A nanobody against a Parvularcula head-tail adaptor protein

The starting design is a 117-residue nanobody that sits across strands and loops of its target, a head-tail adaptor protein from Parvularcula. All structures and changes in binding described here come from computation, not experiment.

Target sequence: MIGELRDEIEILRPHRIVDEGGGYSFGYQSLGTVAARAERKRAARDRTFGAEQLRSRKSFLIRSRDDLIFEMRIVERGQTYRITDIQDQDQTGRFALIEGEEIMQ

Starting nanobody: QVQLQESGGGLVQAGGSLRLSCKASGIIFSKFATTWYRQAPGKERELVALILTDGDAFTVDSVKGRFTISRDNVQNTVYLEMNNLKPEDTAVYYCNAQRGRRFLNYWGQGTQVTVSS

Computed backbone of the complex, before any changes:
């Protein structure tokens, strides 16, 4: 890391989407992009439908933020990741180390 | 210390209603994002409902129109009102509170909801 965040990610939060007719559904709203350090991790296997599929895993280092929760999603290079872990990277509270697993489809 | 205590679970017939409560000590819920999760036997824990610090609240599509999350800041309690319950709603329901800047992530011990047909 050496303190530099040279990658870019988009953060999505849970959001109520108004549908036609005034109802609501569950969706995601972009909070925009932030600087990050993204690192590839070992791929996870997924045996959906009787076939093995590899799911990309990445870590994302970002500056900590008050609204960060596990229910958010990360978008990086067109791929969406579910958050599987959030850690105080160096115990100072300034950086969050996020682990993500690619959401297929 | 911090404790989240769920209550209000039990056995109910299909079509019935329950109200779950999550009472906090050691934190102030209005400063946390709060969720209800549930876990049925042999299944992964899944999100049910979420209320954010700004009061924005919603439920996942599988319980839309039947479940409602709310927060009472005076009593420091978060609720899950569950109506028109179905056997597939049978699970242990967990309360969770998160605050990202402090890396805080607290879980309750859960309350069993059983819906009989």
């Amino acid at each position: 890391m050496i303190g530099e965040l040279r990658d870019e990610i988009e953060i999505l939060r849970p959001h109520r989407i108004v549908d036609e007719g005034g109802g609501y559904s569950f969706g995601y709203q972009s909070l925009g992009t932030v600087a990050a350090r993204a690192e590839r991790k070992r791929a996870a296997r997924d045996r959906t439908f009787g076939a093995e599929q590899l799911r990309s895993r990445k870590s994302f280092l970002i500056r900590s933020r008050d609204d960060l929760i596990f229910e958010m999603r990360i978008v990086e290079r067109g791929q969406t990741y579910r958050i599987t872990d959030i850690q105080d990277q160096d115990q100072t509270g300034r950086f969050a180390l996020i682990e993500g697993e690619e959401i297929m489809q | 210390q911090v404790q989240l205590q769920e209550s209000g679970g039990g056995l109910v017939q299909a079509g019935g209603s329950l109200r779950l409560s999550c009472k906090a000590s050691g934190i102030i819920f209005s400063k946390f994002a709060t969720t209800w999760y549930r876990q049925a036997p042999g299944k992964e824990r899944e999100l049910v409902a979420l209320i954010l610090t700004d009061g924005d609240a919603f439920t996942v599509d599988s319980v839309k129109g039947r479940f409602t999350i709310s927060r009472d800041n005076v009593q420091n309690t978060v609720y899950l009102e569950m109506n028109n319950l179905k056997p597939e709603d049978t699970a242990v329901y967990y309360c969770n509170a998160q605050r990202g800047r402090r890396f805080l992530n607290y879980w309750g011990q859960g309350t069993q909801v059983t819906v009989s047909s």

Numbering is sequential along each chain, not by an antibody scheme. The binder's CDR2 lies against the target strand carrying R13 to R16, while its framework meets target Y24 and F26. In the middle, binder A33, Y37 and Q98 gather around the target loop from I69 to E71. CDR3 continues past target S64 to D66 and reaches I86 to D88. Each variant swaps binder residues in the reference, meaning the best design so far.

1. R99H replaces a CDR3 arginine that only grazes target D66. The swap is predicted to favor binding and becomes part of the reference. The histidine makes no steady contact, but binder R101 gains a hydrogen bond to target S64 and contact with R65. The benefit may be indirect, through how the loop settles.

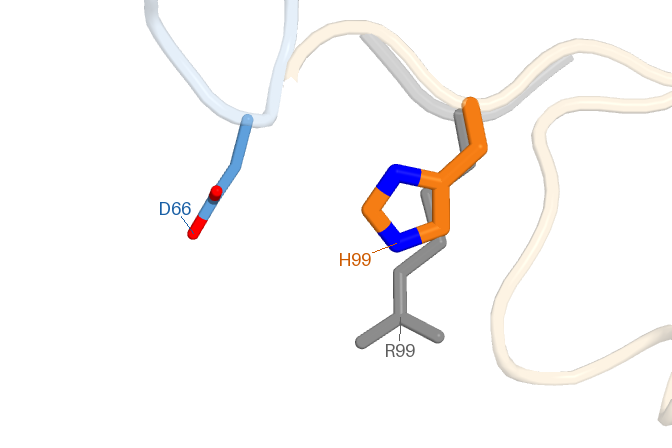
R99H beside target D66, with the old side chain gray, the new one orange and target residues blue. These views use one predicted model apiece and draw its polar contacts as dashes; the text counts only contacts that most of the models share.

2. F103H changes a CDR3 phenylalanine that lies against target S64, I86, Q87, D88, G93 and A96. The modeled complex suggests that this loosens binding. Histidine keeps target Q87, D88 and A96, and binder R101 loses its bond to target S64. The smaller, more polar ring probably covers this patch less well.

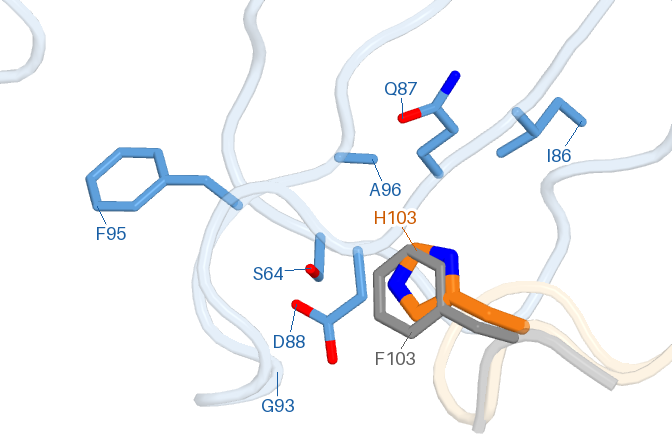
F103H among target S64, I86, Q87, D88, G93 and A96.

3. R101S and F103L come together in CDR3. Besides the phenylalanine's patch, this involves the arginine's salt bridge to target D66, hydrogen bond to S64 and backbone pairing with R65. Predicted affinity declines sharply. Serine only brushes target R65, and leucine retains just I86 and Q87. Both positions lose contacts, so either could be responsible.

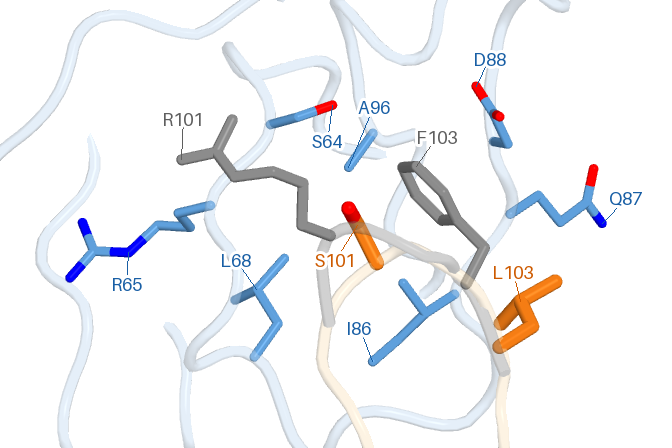
R101S and F103L with target S64, R65, I86, Q87 and D88.

4. L50V shortens a CDR2 leucine resting on target P14 and I69. Computed affinity roughly matches the reference, which keeps its leucine. Valine gives up those contacts and hardly reaches target E71, while binder T35 comes against that glutamate. The leucine's full reach seems dispensable.

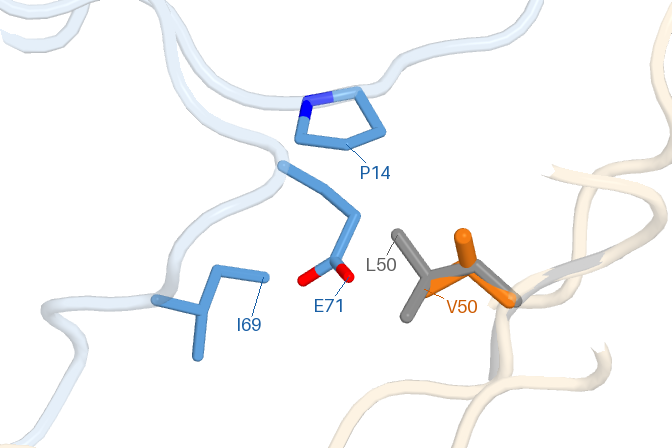
L50V near target P14, I69 and E71.

5. L50F enlarges that same leucine, and R101N replaces the arginine that holds target S64 to D66. Affinity is predicted to be much lower. Phenylalanine meets target P14 and E71, while asparagine merely leans on D66. Binder G100 loses its backbone bond to target D66, and binder L47 and D61 let go of target F26. The disturbance is widespread and cannot be assigned to one swap.

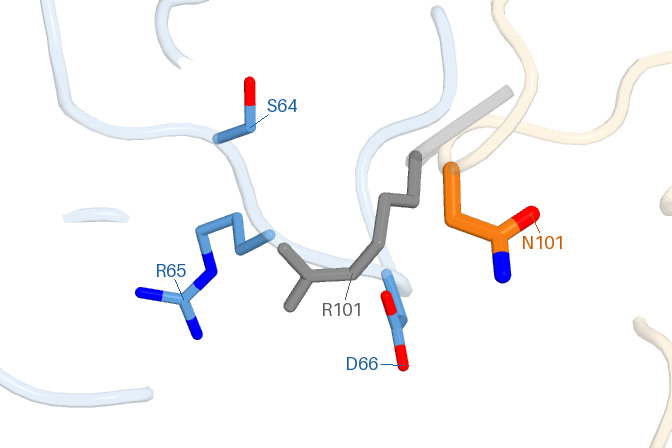
R101N beside target S64, R65 and D66.

6. L52V trims a CDR2 leucine that skims target R13 and I69, while R101M removes the charge paired with target D66. The predicted effect on binding is a large reduction. Valine rests on target R13, and methionine still lies along S64, R65 and D66, but without the salt bridge or hydrogen bonds. Length alone may not replace arginine's polar chemistry, though L52V could share the blame.

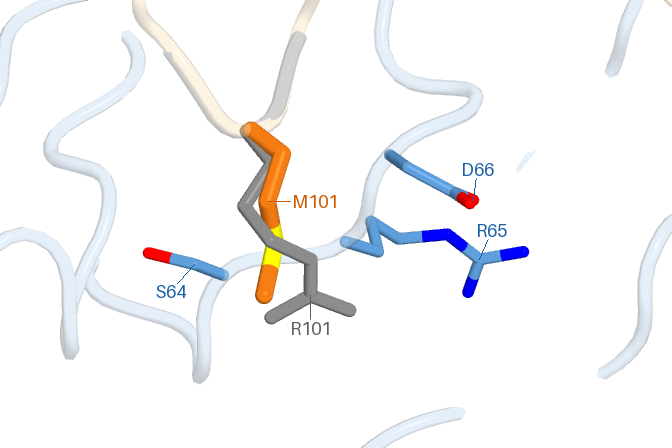
R101M alongside target S64, R65 and D66.

7. F103K puts a positive charge in place of the ring lying by target I86 to D88. In the model, this disfavors binding. Lysine forms a salt bridge with target D88 and keeps I86, Q87 and A96, but loses S64 and G93. The new charge pair apparently does not repay the loss of the ring's broad surface.

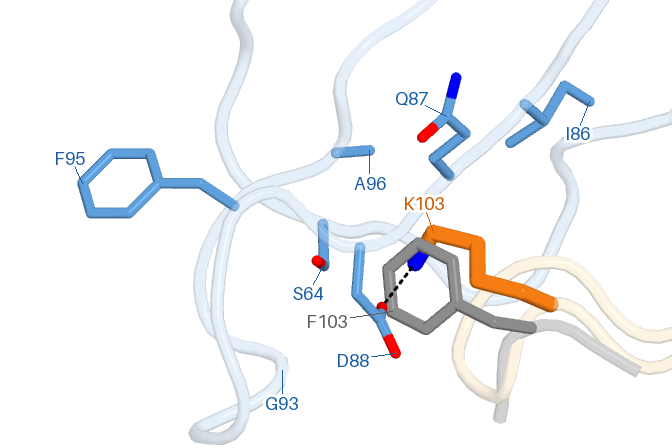
F103K among target S64, I86, Q87, D88, G93 and A96.

8. R101V, on its own, removes the arginine engaged with target S64, R65 and D66. The modeled complex points to looser binding. Valine touches only target D66, and binder G100 loses its backbone bond to that residue. This isolates the arginine's value: it probably both complements the aspartate and steadies the neighboring backbone.

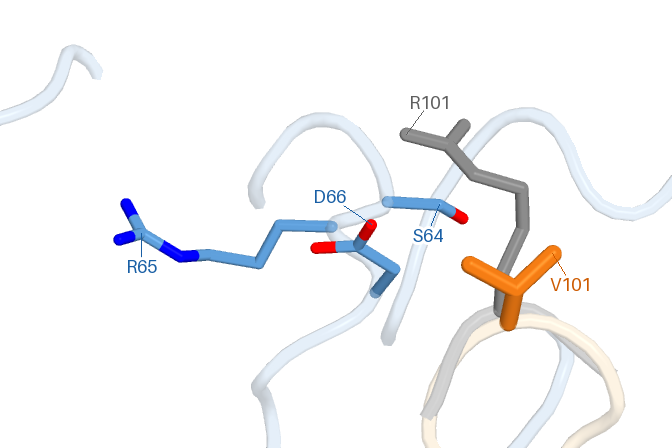
R101V beside target S64, R65 and D66.

9. F103L, now alone, replaces the ring that spans the patch from target S64 to A96. Predicted affinity falls steeply. Leucine holds target I86, Q87 and D88 but misses S64, G93 and A96, and binder R101 loses its bond to target S64. Hydrophobicity by itself seems insufficient, and this swap could account for much of the loss in variant 3.

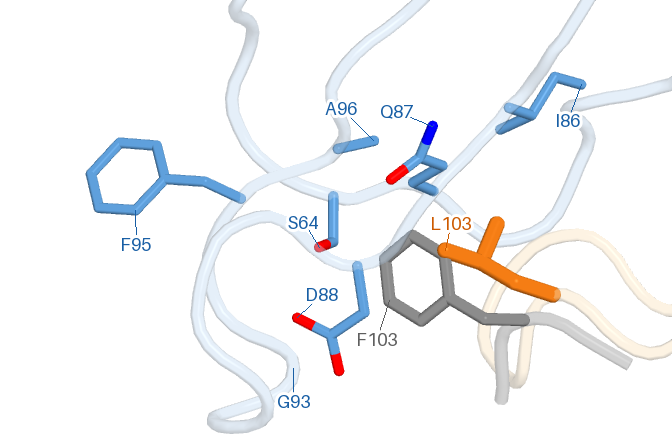
F103L among target S64, I86, Q87, D88, G93 and A96.

10. L50G strips away the side chain touching target P14 and I69, while G100D changes the CDR3 glycine whose backbone bonds to target D66. Computed affinity is far below the reference. The model cannot place this binder reliably, so there are no contacts to interpret. A cavity at position 50 and repulsion from target D66 are both possibilities.

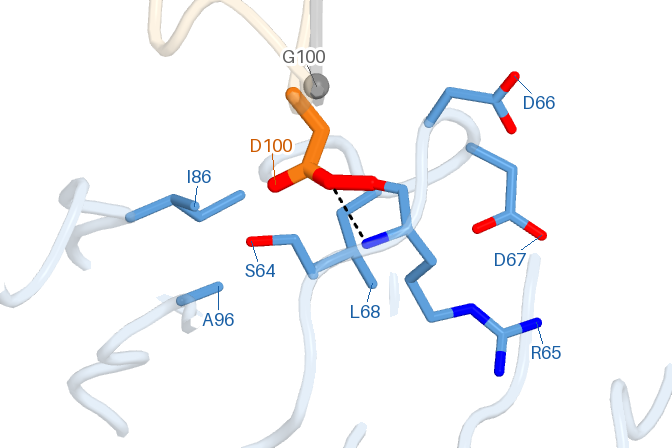
G100D with nearby target residues, including R65, D66 and D67.

11. F58V shrinks a CDR2 ring lying on target P14, H15, R16 and F26. Affinity is predicted to be higher, and the swap is carried forward. Valine keeps target H15, R16 and F26. Binder D56 gains a hydrogen bond to target H15, and binder L52 and V60 meet target R13 and F26 respectively, although binder L50 leaves target I69. A compact side chain may let its neighbors seat more closely.

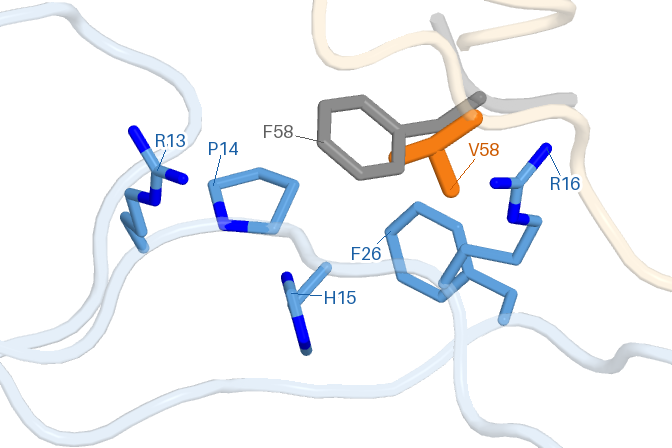
F58V with target R13, P14, H15, R16 and F26.

12. V58Y puts a ring back where valine touches target H15, R16 and F26. The computed effect on binding is a reduction. Tyrosine keeps those contacts and hydrogen-bonds to target R13, but binder L52 loses R13 and binder D56 loses its bond to target H15. This fits the idea that bulk here costs the neighbors their contacts.

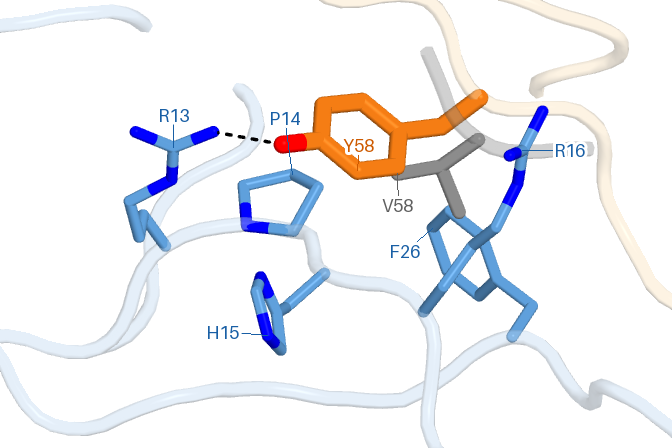
V58Y with target R13, P14, H15, R16 and F26.

13. L50Y enlarges the leucine, which now sits against target P14 and E71. The swap is predicted to disfavor binding strongly. Tyrosine retains both contacts and adds target I69, so the contacts do not explain the loss. Crowding is plausible, given that valine is tolerated here.

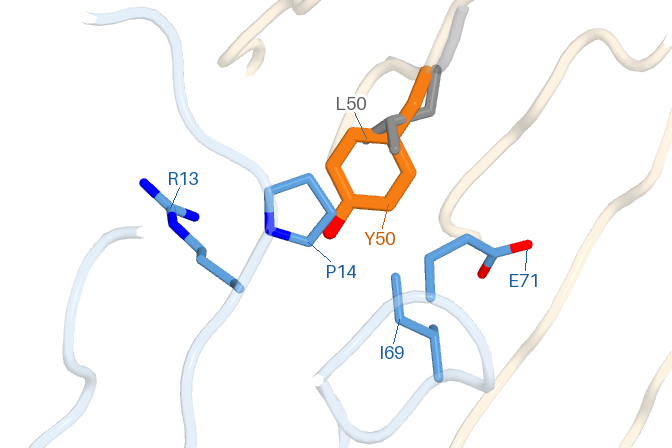
L50Y near target R13, P14, I69 and E71.

14. L50V shortens the leucine on target P14 and E71, and N105H replaces a CDR3 asparagine at the fringe of target F70. The modeled complex suggests essentially unchanged binding, and neither swap is kept. Valine holds only target P14, while histidine settles against F70. Both may be neutral, or small effects may cancel.

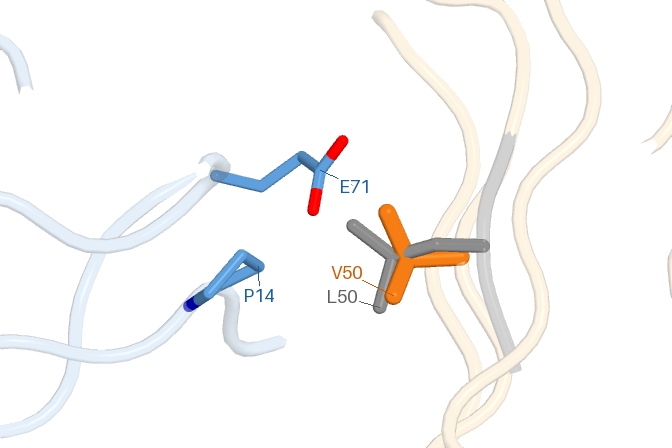
L50V beside target P14 and E71.

15. V58N makes the valine on target H15, R16 and F26 polar, while N105A trims the asparagine near target F70. Predicted affinity declines. N58 keeps valine's contacts and bonds to the target R16 backbone, as does binder D56, and alanine touches target F70. However, binder L52 leaves target R13, and binder D61 and Q98 lose their bonds to target F26 and E71 respectively. The new bonds seem not to compensate, though neither swap is isolated.

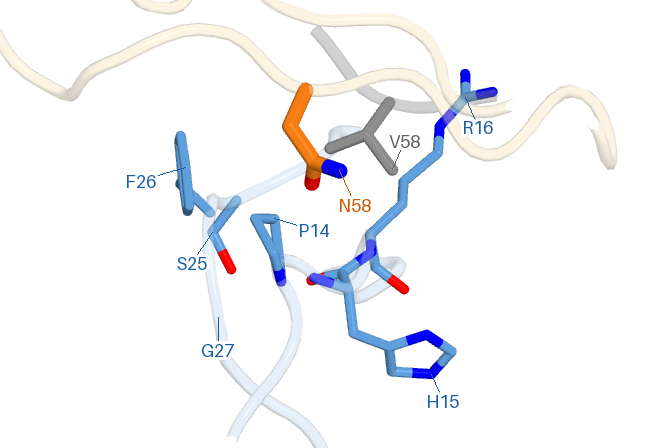
V58N with target P14, H15, R16, S25 and F26.

16. L52F enlarges the leucine resting on target R13, and F103T replaces the ring covering target S64, I86 to D88, G93 and A96. Computed affinity increases, and both swaps enter the reference. F52 spreads over target R13, P14 and I69. Threonine keeps target I86 and Q87 and hydrogen-bonds to the D88 backbone. Binder R102 gains a salt bridge to target D88 and contact with G93, while binder R101 gives up its bonds to target S64 and R65. CDR3 seems to find another grip without the ring, but neither swap can be credited alone.

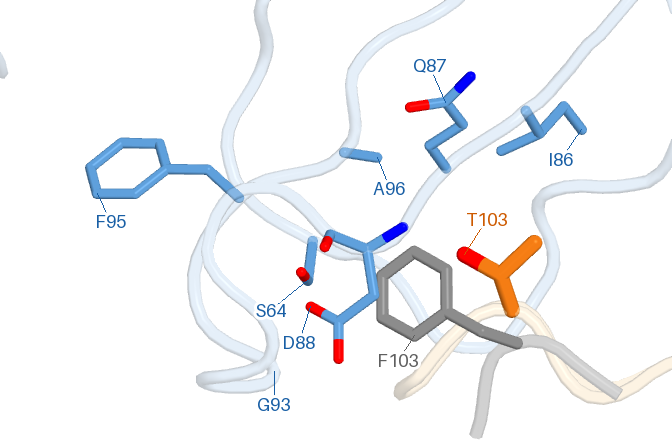
F103T among target S64, I86, Q87, D88, G93 and A96.

17. V58F restores the ring where valine touches target P14 to R16 and F26. With it comes Q98E, changing a CDR3 glutamine that rests on target I69 and F70 and hydrogen-bonds to the F70 backbone and E71. Predicted affinity is much lower. Glutamate keeps the I69 and F70 contacts but sets a negative charge beside target E71. Phenylalanine loses target H15 and R16, and binder T103 loses its bond to target D88. Repulsion is a likely contributor, though the ring was already the poorer choice in variant 11.

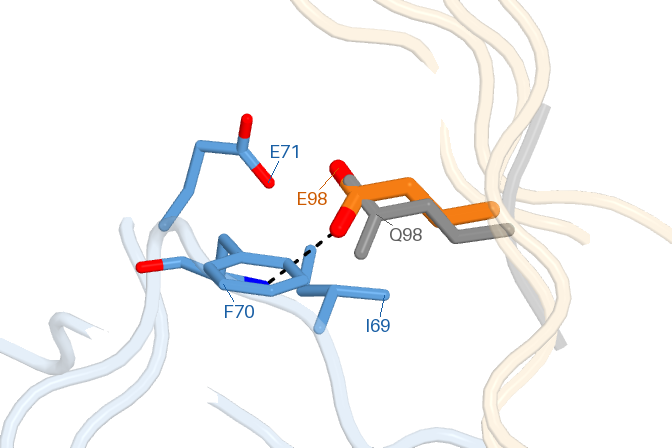
Q98E beside target I69, F70 and E71.

18. G100H adds a side chain to the glycine whose backbone pairs with target D66. The predicted effect is a large reduction in binding. Histidine touches target D66 and bonds to its backbone, but the backbone-to-backbone pairing disappears. Contacts also shift elsewhere: binder R102 gains a salt bridge to target D85, while binder H99 and D56 lose their hold on target D66 and H15 respectively. Glycine's small size and flexibility probably permit the close approach.

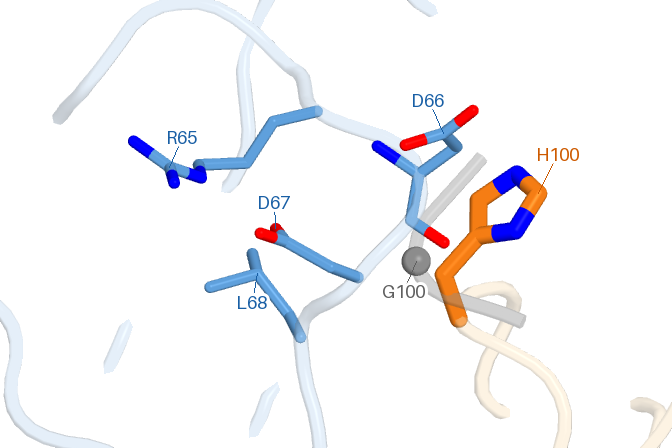
G100H beside target R65, D66, D67 and L68.

19. R102G removes the CDR3 arginine that forms a salt bridge with target D88 and lies against T92 and G93. The model predicts that this disfavors binding. Glycine only skims target L68 and I86. Binder G100 gains a backbone bond to target L68, but binder T103 loses target I86 and its bond to D88, and binder H99 leaves target D66. The arginine probably anchors this arrangement of the loop.

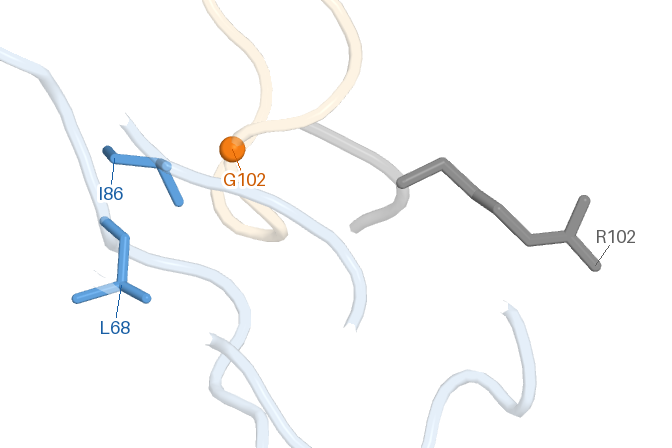
R102G near target L68 and I86, with the old binder superimposed on the new pose.

The best design overall is variant 16, carrying L52F, F58V, R99H and F103T. Its predicted binding is far better than that of the starting design, and its interface is modeled with confidence.

Final nanobody: QVQLQESGGGLVQAGGSLRLSCKASGIIFSKFATTWYRQAPGKERELVALIFTDGDAVTVDSVKGRFTISRDNVQNTVYLEMNNLKPEDTAVYYCNAQHGRRTLNYWGQGTQVTVSS

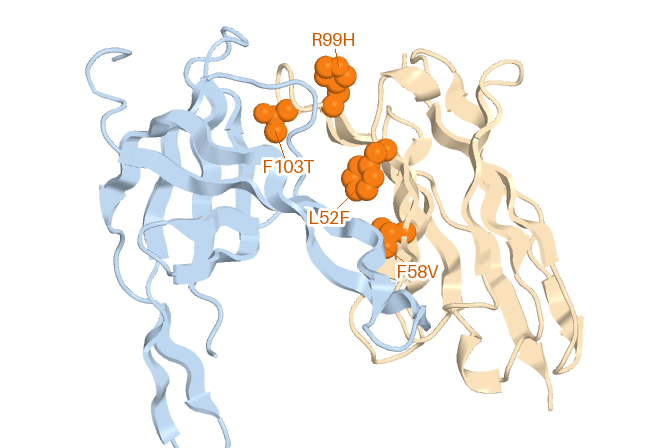
The final complex, with the target pale blue, the binder pale orange and side chains that differ from the start as orange spheres.

The predictions favor a CDR3 that answers the target's acidic residues, with arginine at binder position 101 for target D66 and at 102 for target D88. Glycine suits position 100, and a neutral hydrogen-bonding glutamine at 98 suits target E71. Histidine is preferred to arginine at 99. Position 103 depends on context: phenylalanine beats histidine, lysine and leucine, yet threonine serves in the best design, alongside F52 and an engaged R102.

In CDR2, the models favor a compact, nonpolar valine at 58 and leucine or valine at 50, and they accommodate an aromatic ring at 52 over target R13, P14 and I69. Binder D54 and D56 pair with target R13, binder Y37 bonds to target E71, and binder L47, V60, D61 and K64 hold target Y24 to F26, though none of these is varied. The predictions argue against rings at 50 or 58, a side chain at 100, loss of either arginine and, less certainly, a negative charge facing target E71. They also suggest that a new hydrogen bond or salt bridge is worth little when it displaces contacts already in place.